An antibody Fv against a DUF4248 domain-containing protein

Our starting design is an antibody Fv that sits on a DUF4248 domain-containing protein from Porphyromonadaceae, mainly through its heavy chain.

Target: MRTMKTPTQASCEVPPLEFRAYAVKELATLYFPHCEPGYAGRCLRRLIRRDPELLRQLQERGYRTRAHYLPPVAVQVLLEHLGTPQDFYEILRKS

Starting design: VH: QVQLVESGGGVAQPGRSLRLSCAASGFAFDTRNMHWVRQAPGKGLEWVAGINNDGSEKYYTDSVKGRFTISRDNSRSTLYLDINSLRAEDTAVYYCARVKNVTSPADLGLWGLGTLVTVSS VL: DIQVTQSPSSLSAFVGDRVTITCRASQGISNRLNWYQQKPGRAPKLLISSASTLQRGVPSRFTASGSGTHFTLTISSLQPEDFATYYCQQDYDHSNPAFGGGTKVDIK

Predicted starting complex, target first:
């Protein structure tokens, strides 16, 4: 699976996360802001499935496999494991 | 369960070499920056070395540059510290530590129990 | 290189006392200062990240604040399990995330 980047978006700001429920696709576009939403969603779901610690903690807070939404406490777990979308974007941009 | 298990410590003479290993389990090892921190008997914590998630960036405290090499094998979920030209002042418990989250550079949220290196003549 | 200096190096206190530990950085480090607790024979435990963020499972009697060059960790009512050594650590400079010298908190 490939991240698609465009040259015109090398330094964009990513909005901060709010304490609320998010669609998984919505979160994914924040963490992968230069990917089309479907691909971004697959990337985020892969990150979750590959990390037993993250998956377990999300499941304890109401995440179910194939869920379309994360409740606010699960969004907070994601923030704690991945860091902010802005910080994560900066790492992806440099790689 | 999430854990870090160090091994490879022991007693060595000055000038010799050791390889320390840290076996990681229960998390996506290839997403996390990793560090070695040591503590000489009765002394404080000293950061020794750090390595980013894919191993492309490596950093060392001045006292170990040129002698120590940090590395990782992401396919085996294992972090290494190769300690060459051992000195008496390298005697310490060596901790393997993982950053708190994927984007954290060095705030260390997960620690092993440590492995003791004793350098004696 | 960025130096972080802790004070005091040691203190003795009674259960129930308010304890404050200070960490000073040799240059501005924004909020990039972390606090650790270490009990004898144990690995360190991260208490506070990013100057003021309390880690999961850490009692609310621990608070921390500061930015720039001056940072504090406060224990509002010292408990028997809080007798330990505390370390600050800057992670503003990724290439040398140095620890402070530590503060030993002993029972009086």
């Amino acid at each position: 699976m490939r991240t698609m980047k465009t040259p015109t978006q090398a330094s964009c700001e990513v909005p901060p996360l709010e304490f609320r429920a998010y669609a998984v696709k919505e979160l994914a576009t924040l963490y992968f802001p230069h990917c089309e939403p479907g691909y971004a969603g697959r990337c985020l779901r892969r990150l979750i499935r590959r990390d037993p610690e993250l998956l377990r903690q999300l499941q304890e807070r109401g995440y179910r496999t194939r869920a379309h939404y994360l409740p606010p406490v699960a969004v907070q777990v994601l923030l704690e494991h991945l860091g902010t979308p802005q910080d994560f974007y900066e790492i992806l941009r440099k790689s | 369960q999430v854990q870090l298990v160090e091994s490879g410590g022991g007693v060595a003479q000055p000038g010799r070499s050791l390889r320390l290993s840290c076996a990681a389990s229960g998390f996506a090892f290839d997403t996390r920056n990793m560090h070695w921190v040591r503590q000489a008997p009765g002394k404080g914590l000293e950061w020794v070395a750090g390595i980013n998630n894919d191993g492309s960036e490596k950093y060392y405290t001045d006292s170990v540059k040129g002698r120590f090499t940090i590395s990782r094998d992401n396919s085996r979920s294992t972090l290494y510290l190769d300690i060459n030209s051992l000195r008496a002042e390298d005697t310490a418990v060596y901790y393997c530590a993982r950053v708190k989250n994927v984007t954290s550079p060095a705030d260390l949220g997960l620690w092993g129990l440590g492995t003791l290196v004793t350098v004696s003549s | 290189d960025i130096q972080v200096t802790q004070s005091p190096s040691s203190l003795s206190a009674f259960v129930g006392d308010r304890v404050t530990i200070t960490c000073r950085a040799s240059q501005g480090i924004s909020n990039r200062l972390n606090w650790y607790q270490q009990k004898p024979g144990r690995a360190p435990k991260l208490l506070i990240s990013s100057a003021s963020t309390l880690q999961r499972g850490v009692p609310s009697r621990f608070t921390a604040s500061g930015s720039g060059t001056h940072f504090t960790l406060t224990i509002s009512s010292l408990q028997p399990e809080d007798f330990a050594t505390y370390y600050c650590q800057q992670d503003y400079d990724h290439s040398n995330p140095a620890f402070g010298g530590g503060t030993k908190v002993d029972i009086k």

Numbering is sequential along each chain, and residues not marked heavy or light are the target's. CDR-H1 lies against Arg50, Asp51 and Glu53, while CDR-H3 runs from Glu80 to Ile91. All the structures and binding effects here are computed, not measured, and may be mistaken.

Variant 1. We begin with heavy R32Y in CDR-H1, heavy N101S in CDR-H3 and light S30G in CDR-L1. Heavy Arg32 forms a salt bridge with Glu53, heavy Asn101 hydrogen-bonds to the Glu80 backbone, and light Ser30 has no steady partner. Computed binding goes down sharply. The tyrosine bonds to Asp51 instead, and the shorter serine only rests on His81, so the lost polar links are likely causes.

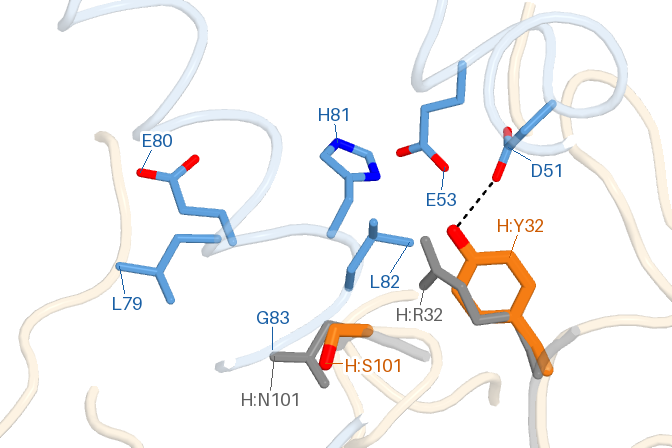
Heavy N101S and R32Y near Asp51, Glu53, Glu80 and His81, with old side chains gray, new ones orange and target residues blue. In every panel, a dashed line is a polar contact in that particular model; some don't hold up in repeat predictions, and the text doesn't count them.

Variant 2. Next come heavy G26P and F27L in CDR-H1, with light R56K in CDR-L2. The glycine makes a backbone hydrogen bond with Glu53, the phenylalanine lies against that residue, and the arginine pairs with Glu80. Computed binding goes far down, and no reliable pose emerges. Rigid proline may distort the loop beside Glu53.

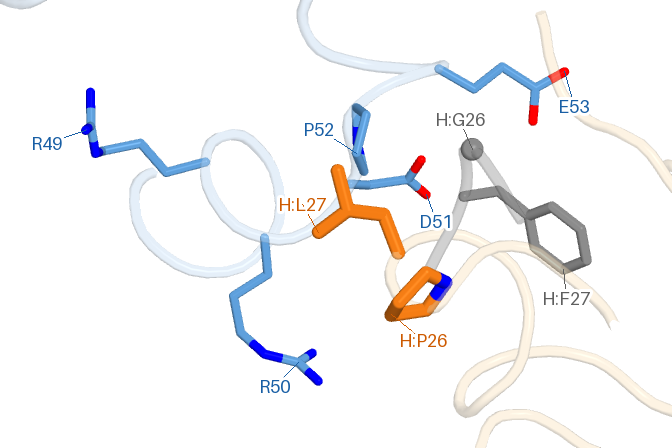
Heavy F27L and G26P overlaid on the earlier pose, near Asp51, Pro52 and Glu53.

Variant 3. Heavy G26A and A28K alter CDR-H1 where it meets Glu53 and Asp51. Heavy T103V, in CDR-H3, replaces a threonine that bonds to the Leu82 backbone and contacts Asp87, Phe88 and Ile91. Down goes computed binding, by a wide margin. With the placement uncertain, contacts cannot tell us why.

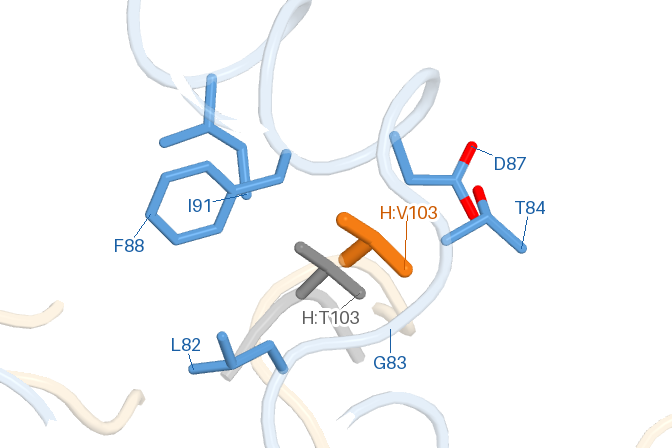
Heavy T103V overlaid on the earlier pose, near Leu82, Asp87, Phe88 and Ile91.

Variant 4. Heavy T103V returns, now with light R32Y in CDR-L1 and Y92L in CDR-L3, where neither old residue holds the target steadily. Computed binding goes up, and all three substitutions enter the running best. In a shifted pose, the valine nestles against Leu82, Asp87, Phe88 and Ile91, a largely nonpolar patch that may prefer methyl to hydroxyl. The new light residues make no lasting contact, though light His94 now reaches Met4. This points to the CDR-H1 substitutions as the trouble in variant 3.

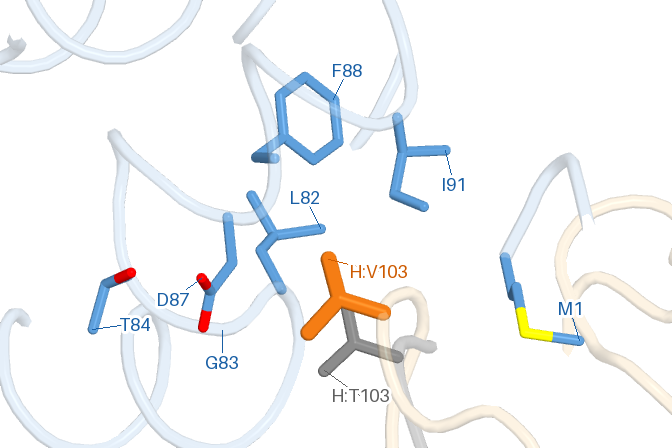
Heavy T103V among Leu82, Asp87, Phe88 and Ile91.

Variant 5. Now take heavy F27R, N33D and V102F. In CDR-H1, heavy Phe27 touches Glu53 and heavy Asn33 touches Met1. In CDR-H3, heavy Val102 shares a backbone bond with His81 and leans on Leu82 and Phe88. Computed binding goes down steeply, leaving no dependable pose. A phenyl ring may overcrowd the valine's space.

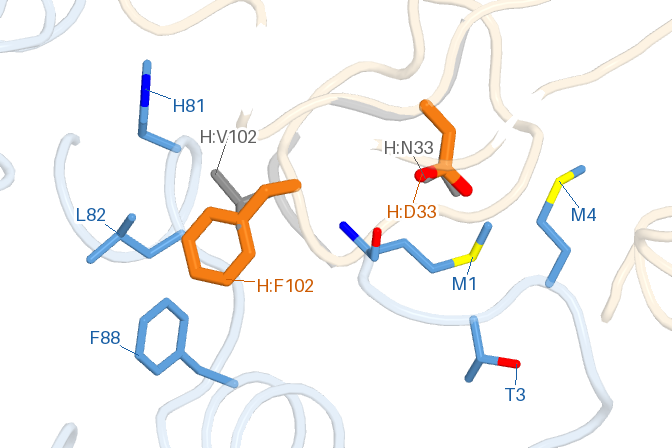
Heavy V102F and N33D overlaid on the earlier pose, near Met1, His81, Leu82 and Phe88.

Variant 6. Heavy R32Q replaces the arginine that engages Glu53 and His81. In CDR-H2, heavy E57Y and Y59R change residues touching Thr3 and Met4, respectively. Here computed binding goes a long way down, and the complex is unresolved. Neutral glutamine cannot form the salt bridge, a possible echo of variant 1.

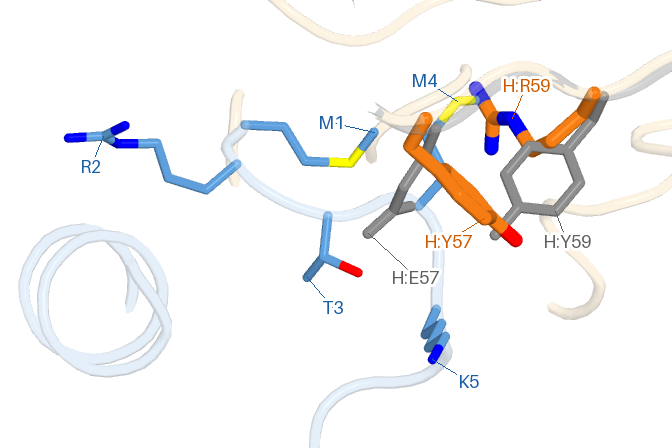
Heavy E57Y and Y59R overlaid on the earlier pose, near Thr3 and Met4.

Variant 7. Heavy N52D and N53A replace CDR-H2 asparagines that contact Arg2, the first bonding to its backbone. Light L92T changes a residue with no stable partner. Computed binding goes down markedly. The pose moves, none of the new residues holds the target, and heavy Val102 stops packing on His81. Releasing the Arg2 contacts may unsettle the wider interface.

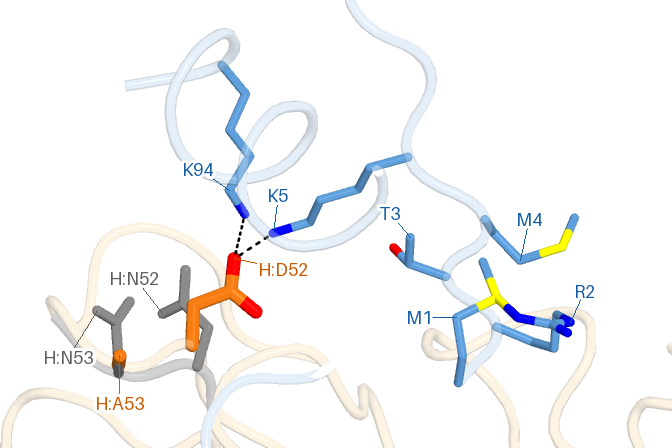
Heavy N52D and N53A near Arg2 and neighbouring N-terminal residues.

Variant 8. Consider heavy N53H, heavy P105K in CDR-H3 and light H94Y in CDR-L3. The asparagine touches Arg2, the proline grazes Met1 and Met4, and the histidine contacts Met4 and Lys5. Computed binding goes up, giving a new running best. The pose adjusts: light Tyr94 lies along Thr3 to Lys5 and makes a backbone bond with Thr3, while light Leu92 makes one with Lys5. Heavy Lys105 rests on Lys5, and heavy His53 is free. Backbone pairing with the target's N-terminal tail plausibly helps, although no substitution is isolated.

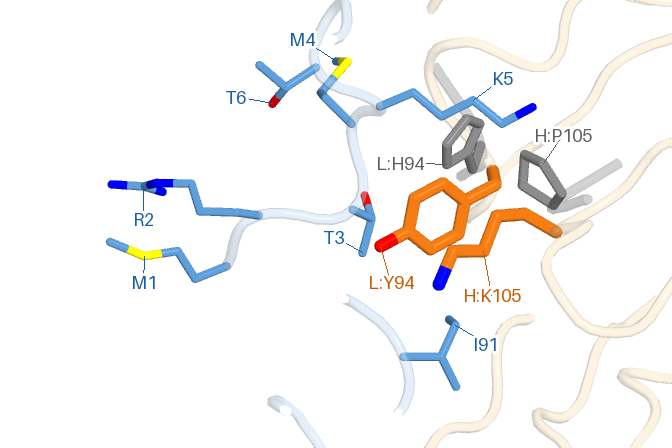
Light H94Y and heavy P105K beside Thr3, Met4 and Lys5.

Variant 9. Heavy F27I and D30W come with light D93K in CDR-L3. The phenylalanine skims Asp51 to Glu53, heavy Asp30 pairs with Arg50, and light Asp93 bonds to Thr3 and touches Met4. Computed binding goes down substantially. The tryptophan only brushes Arg50, the isoleucine only brushes Pro52, and the lysine loses hold. As the pose shifts, heavy Gly26 and Arg32 release Glu53, the latter turning to Asp51. Disruption of this charged network probably matters.

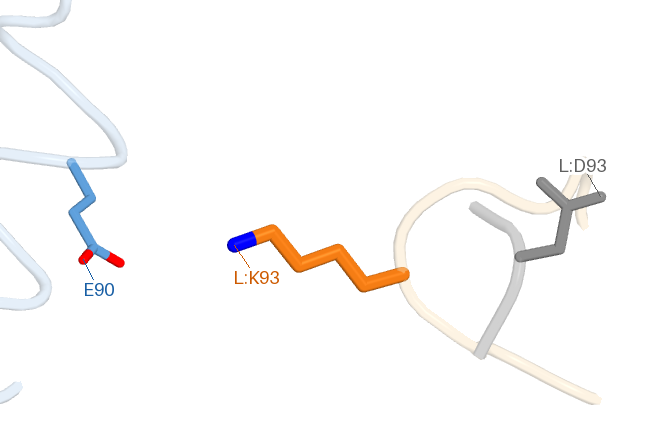
Light D93K near Glu90, with the old binder overlaid on the new pose.

Variant 10. We try heavy F27L and N101D with light D91E in CDR-L3. Heavy Phe27 has only glancing contacts, heavy Asn101 bonds to the Glu80 backbone, and light Asp91 pairs with Lys5. Computed binding goes far down, without a trustworthy pose. Aspartate lacks asparagine's hydrogen-bond donor and would bring negative charge near Glu80, which may contribute.

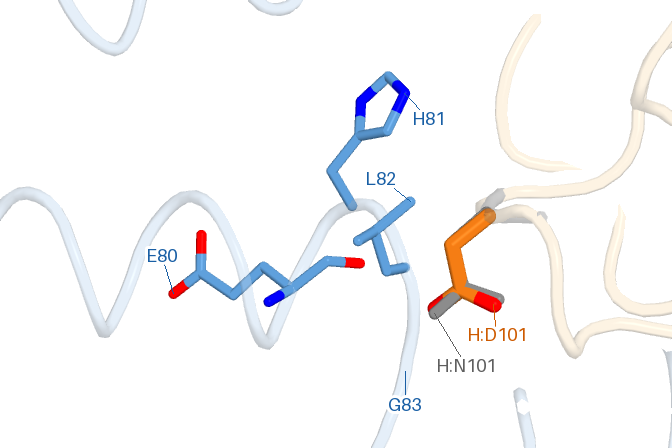
Heavy N101D overlaid on the earlier pose, near Glu80 and His81.

Variant 11. Heavy V102P joins light Y32H and D91S. The valine is backbone-bonded to His81, the tyrosine contacts Lys5 and Thr6, and the aspartate pairs with Lys5. Computed binding goes down heavily, and the placement is doubtful. Proline has no backbone NH and serine no charge, so both the His81 and Lys5 links could suffer.

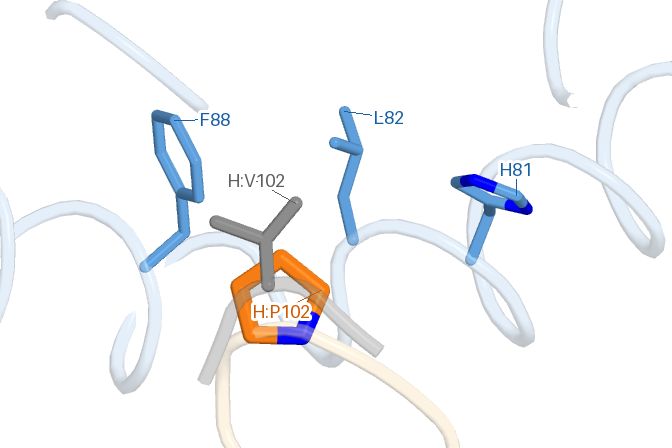
Heavy V102P near His81, Leu82 and Phe88.

Variant 12. Heavy G26T and N101S change residues bonded to Glu53 and Glu80, and light Y94W enlarges the ring lying along Thr3 to Lys5. Computed binding goes down, though less severely. In the altered pose, the threonine keeps the Glu53 backbone bond, so that bond does not require glycine. The serine again misses Glu80 and the tryptophan disengages from the tail, and either could explain the decline.

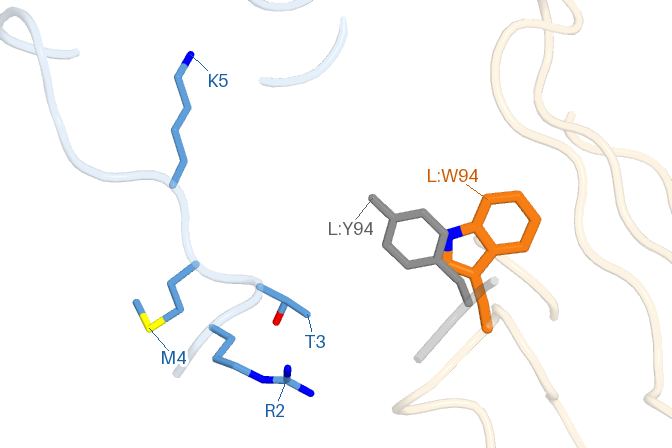
Light Y94W near Thr3, Met4 and Lys5.

Variant 13. Heavy A28L enlarges the alanine against Asp51, while heavy R32K and, in CDR-H3, R98Q replace the arginines paired with Glu53. Computed binding goes down greatly, with no convincing pose. Glutamine removes a charge and lysine has a shorter reach than arginine, perhaps leaving Glu53 poorly held.

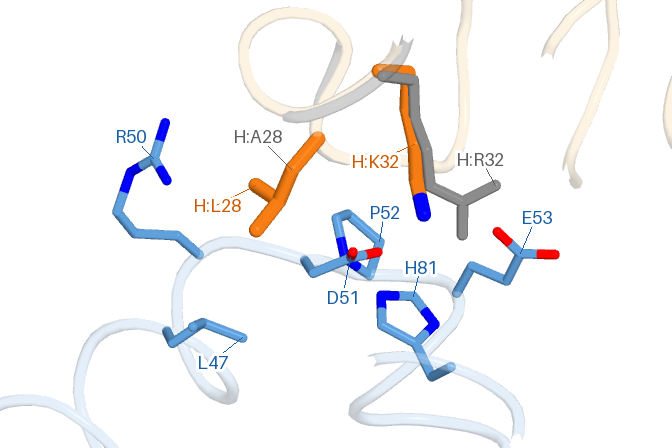
Heavy A28L and R32K overlaid on the earlier pose, near Asp51, Glu53 and His81.

Variant 14. Heavy A28N, D30G and K105S replace residues contacting Asp51, Arg50 and Lys5, respectively. Computed binding goes sharply down, and the structure is uncertain. As in variant 9, the acidic partner for Arg50 is gone, though the other substitutions may share the blame.

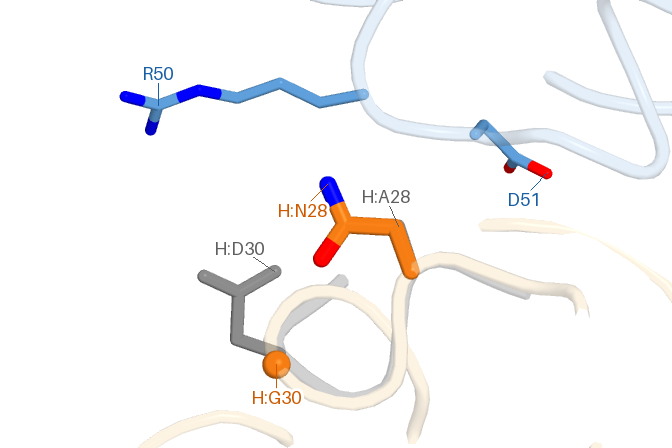
Heavy A28N and D30G near Arg50 and Asp51.

Variant 15. Heavy T31L in CDR-H1 and D54I in CDR-H2 accompany light R56K. The threonine grazes Arg50, the aspartate has no steady contact, and the arginine pairs with Glu80 while sitting near the like-charged Arg61. Computed binding goes up, and this becomes the running best. The leucine skims Leu47, Arg50 and Ile91, the isoleucine packs against Lys94, and heavy His53 now bonds to Ser95 and the Ile91 backbone. This broader grip on the C-terminal end may outweigh the loss of the Glu80 salt bridge and of heavy Val103's packing on Phe88 and Ile91.

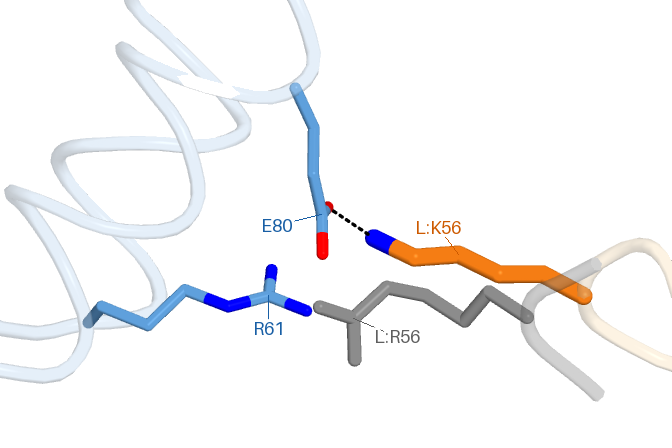
Light R56K near Arg61 and Glu80.

Variant 16. Heavy L31T and H53N restore the starting residues at positions touching Ile91, and heavy V102L lengthens the valine against His81, Leu82, Phe88 and Ile91. Computed binding goes down. The threonine only grazes Arg50 and Asp51, the asparagine is unengaged, and the leucine gives up Phe88 and Ile91, which heavy Val103 takes over. Heavy Ile54 and Glu57 also release Lys94, again suggesting that the C-terminal contacts count.

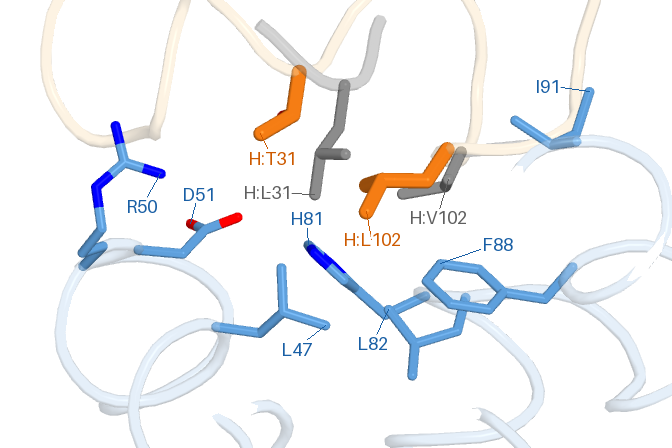
Heavy V102L and L31T near Arg50, His81, Phe88 and Ile91.

Variant 17. Heavy R98S comes with light Y32R and D93W. The arginine pairs with Glu53, the tyrosine rests on Lys5, and the aspartate pairs with Arg2 and touches Met4. Computed binding goes a long way down, and no credible pose results. Removing salt bridges while placing a positive charge near Lys5 is a plausible cause.

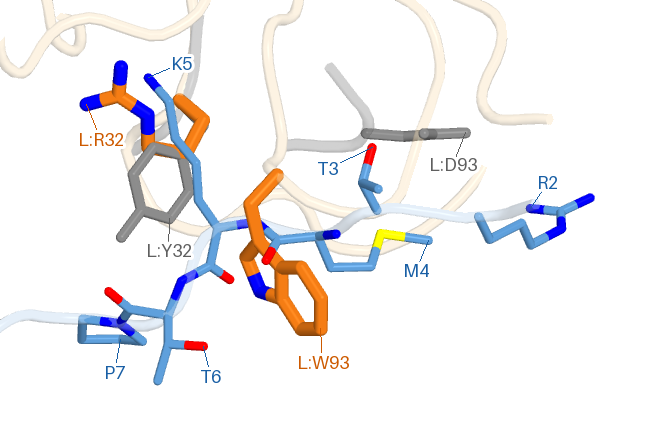
Light D93W and Y32R overlaid on the earlier pose, near Arg2, Met4 and Lys5.

The best design overall is variant 15, with a confidently modelled interface and computed binding far above the start. It carries heavy T31L, N53H, D54I, T103V and P105K, and light R32Y, R56K, Y92L and H94Y.

Final design: VH: QVQLVESGGGVAQPGRSLRLSCAASGFAFDLRNMHWVRQAPGKGLEWVAGINHIGSEKYYTDSVKGRFTISRDNSRSTLYLDINSLRAEDTAVYYCARVKNVVSKADLGLWGLGTLVTVSS VL: DIQVTQSPSSLSAFVGDRVTITCRASQGISNYLNWYQQKPGRAPKLLISSASTLQKGVPSRFTASGSGTHFTLTISSLQPEDFATYYCQQDLDYSNPAFGGGTKVDIK

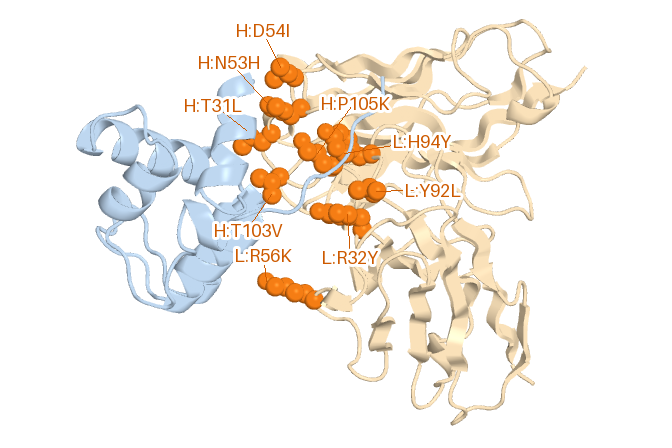
The whole final complex, with the target pale blue, the binder pale orange and side chains differing from the start as orange spheres.

So what does this target want? Remembering that substitutions always came in groups, the predictions favor matched charges in CDR-H1 and nearby: heavy Arg32 and Arg98 for Glu53, and heavy Asp30 for Arg50, alongside small heavy Gly26 and Ala28. In CDR-H3 they favor an amide at heavy 101 for the Glu80 backbone, and compact valines at heavy 102 and 103 for the surface around Leu82. The C-terminal end appears to suit heavy His53, nonpolar Ile54 and acidic Glu57. For the basic N-terminal tail, they favor light Asp91 and Asp93 opposite Lys5 and Arg2, with light Leu92 and Tyr94 pairing along its backbone.

The predictions argue against removing those charges, replacing heavy Phe27, putting proline at heavy 26 or 102, and adding bulk at heavy 28, heavy 102 or light Tyr94.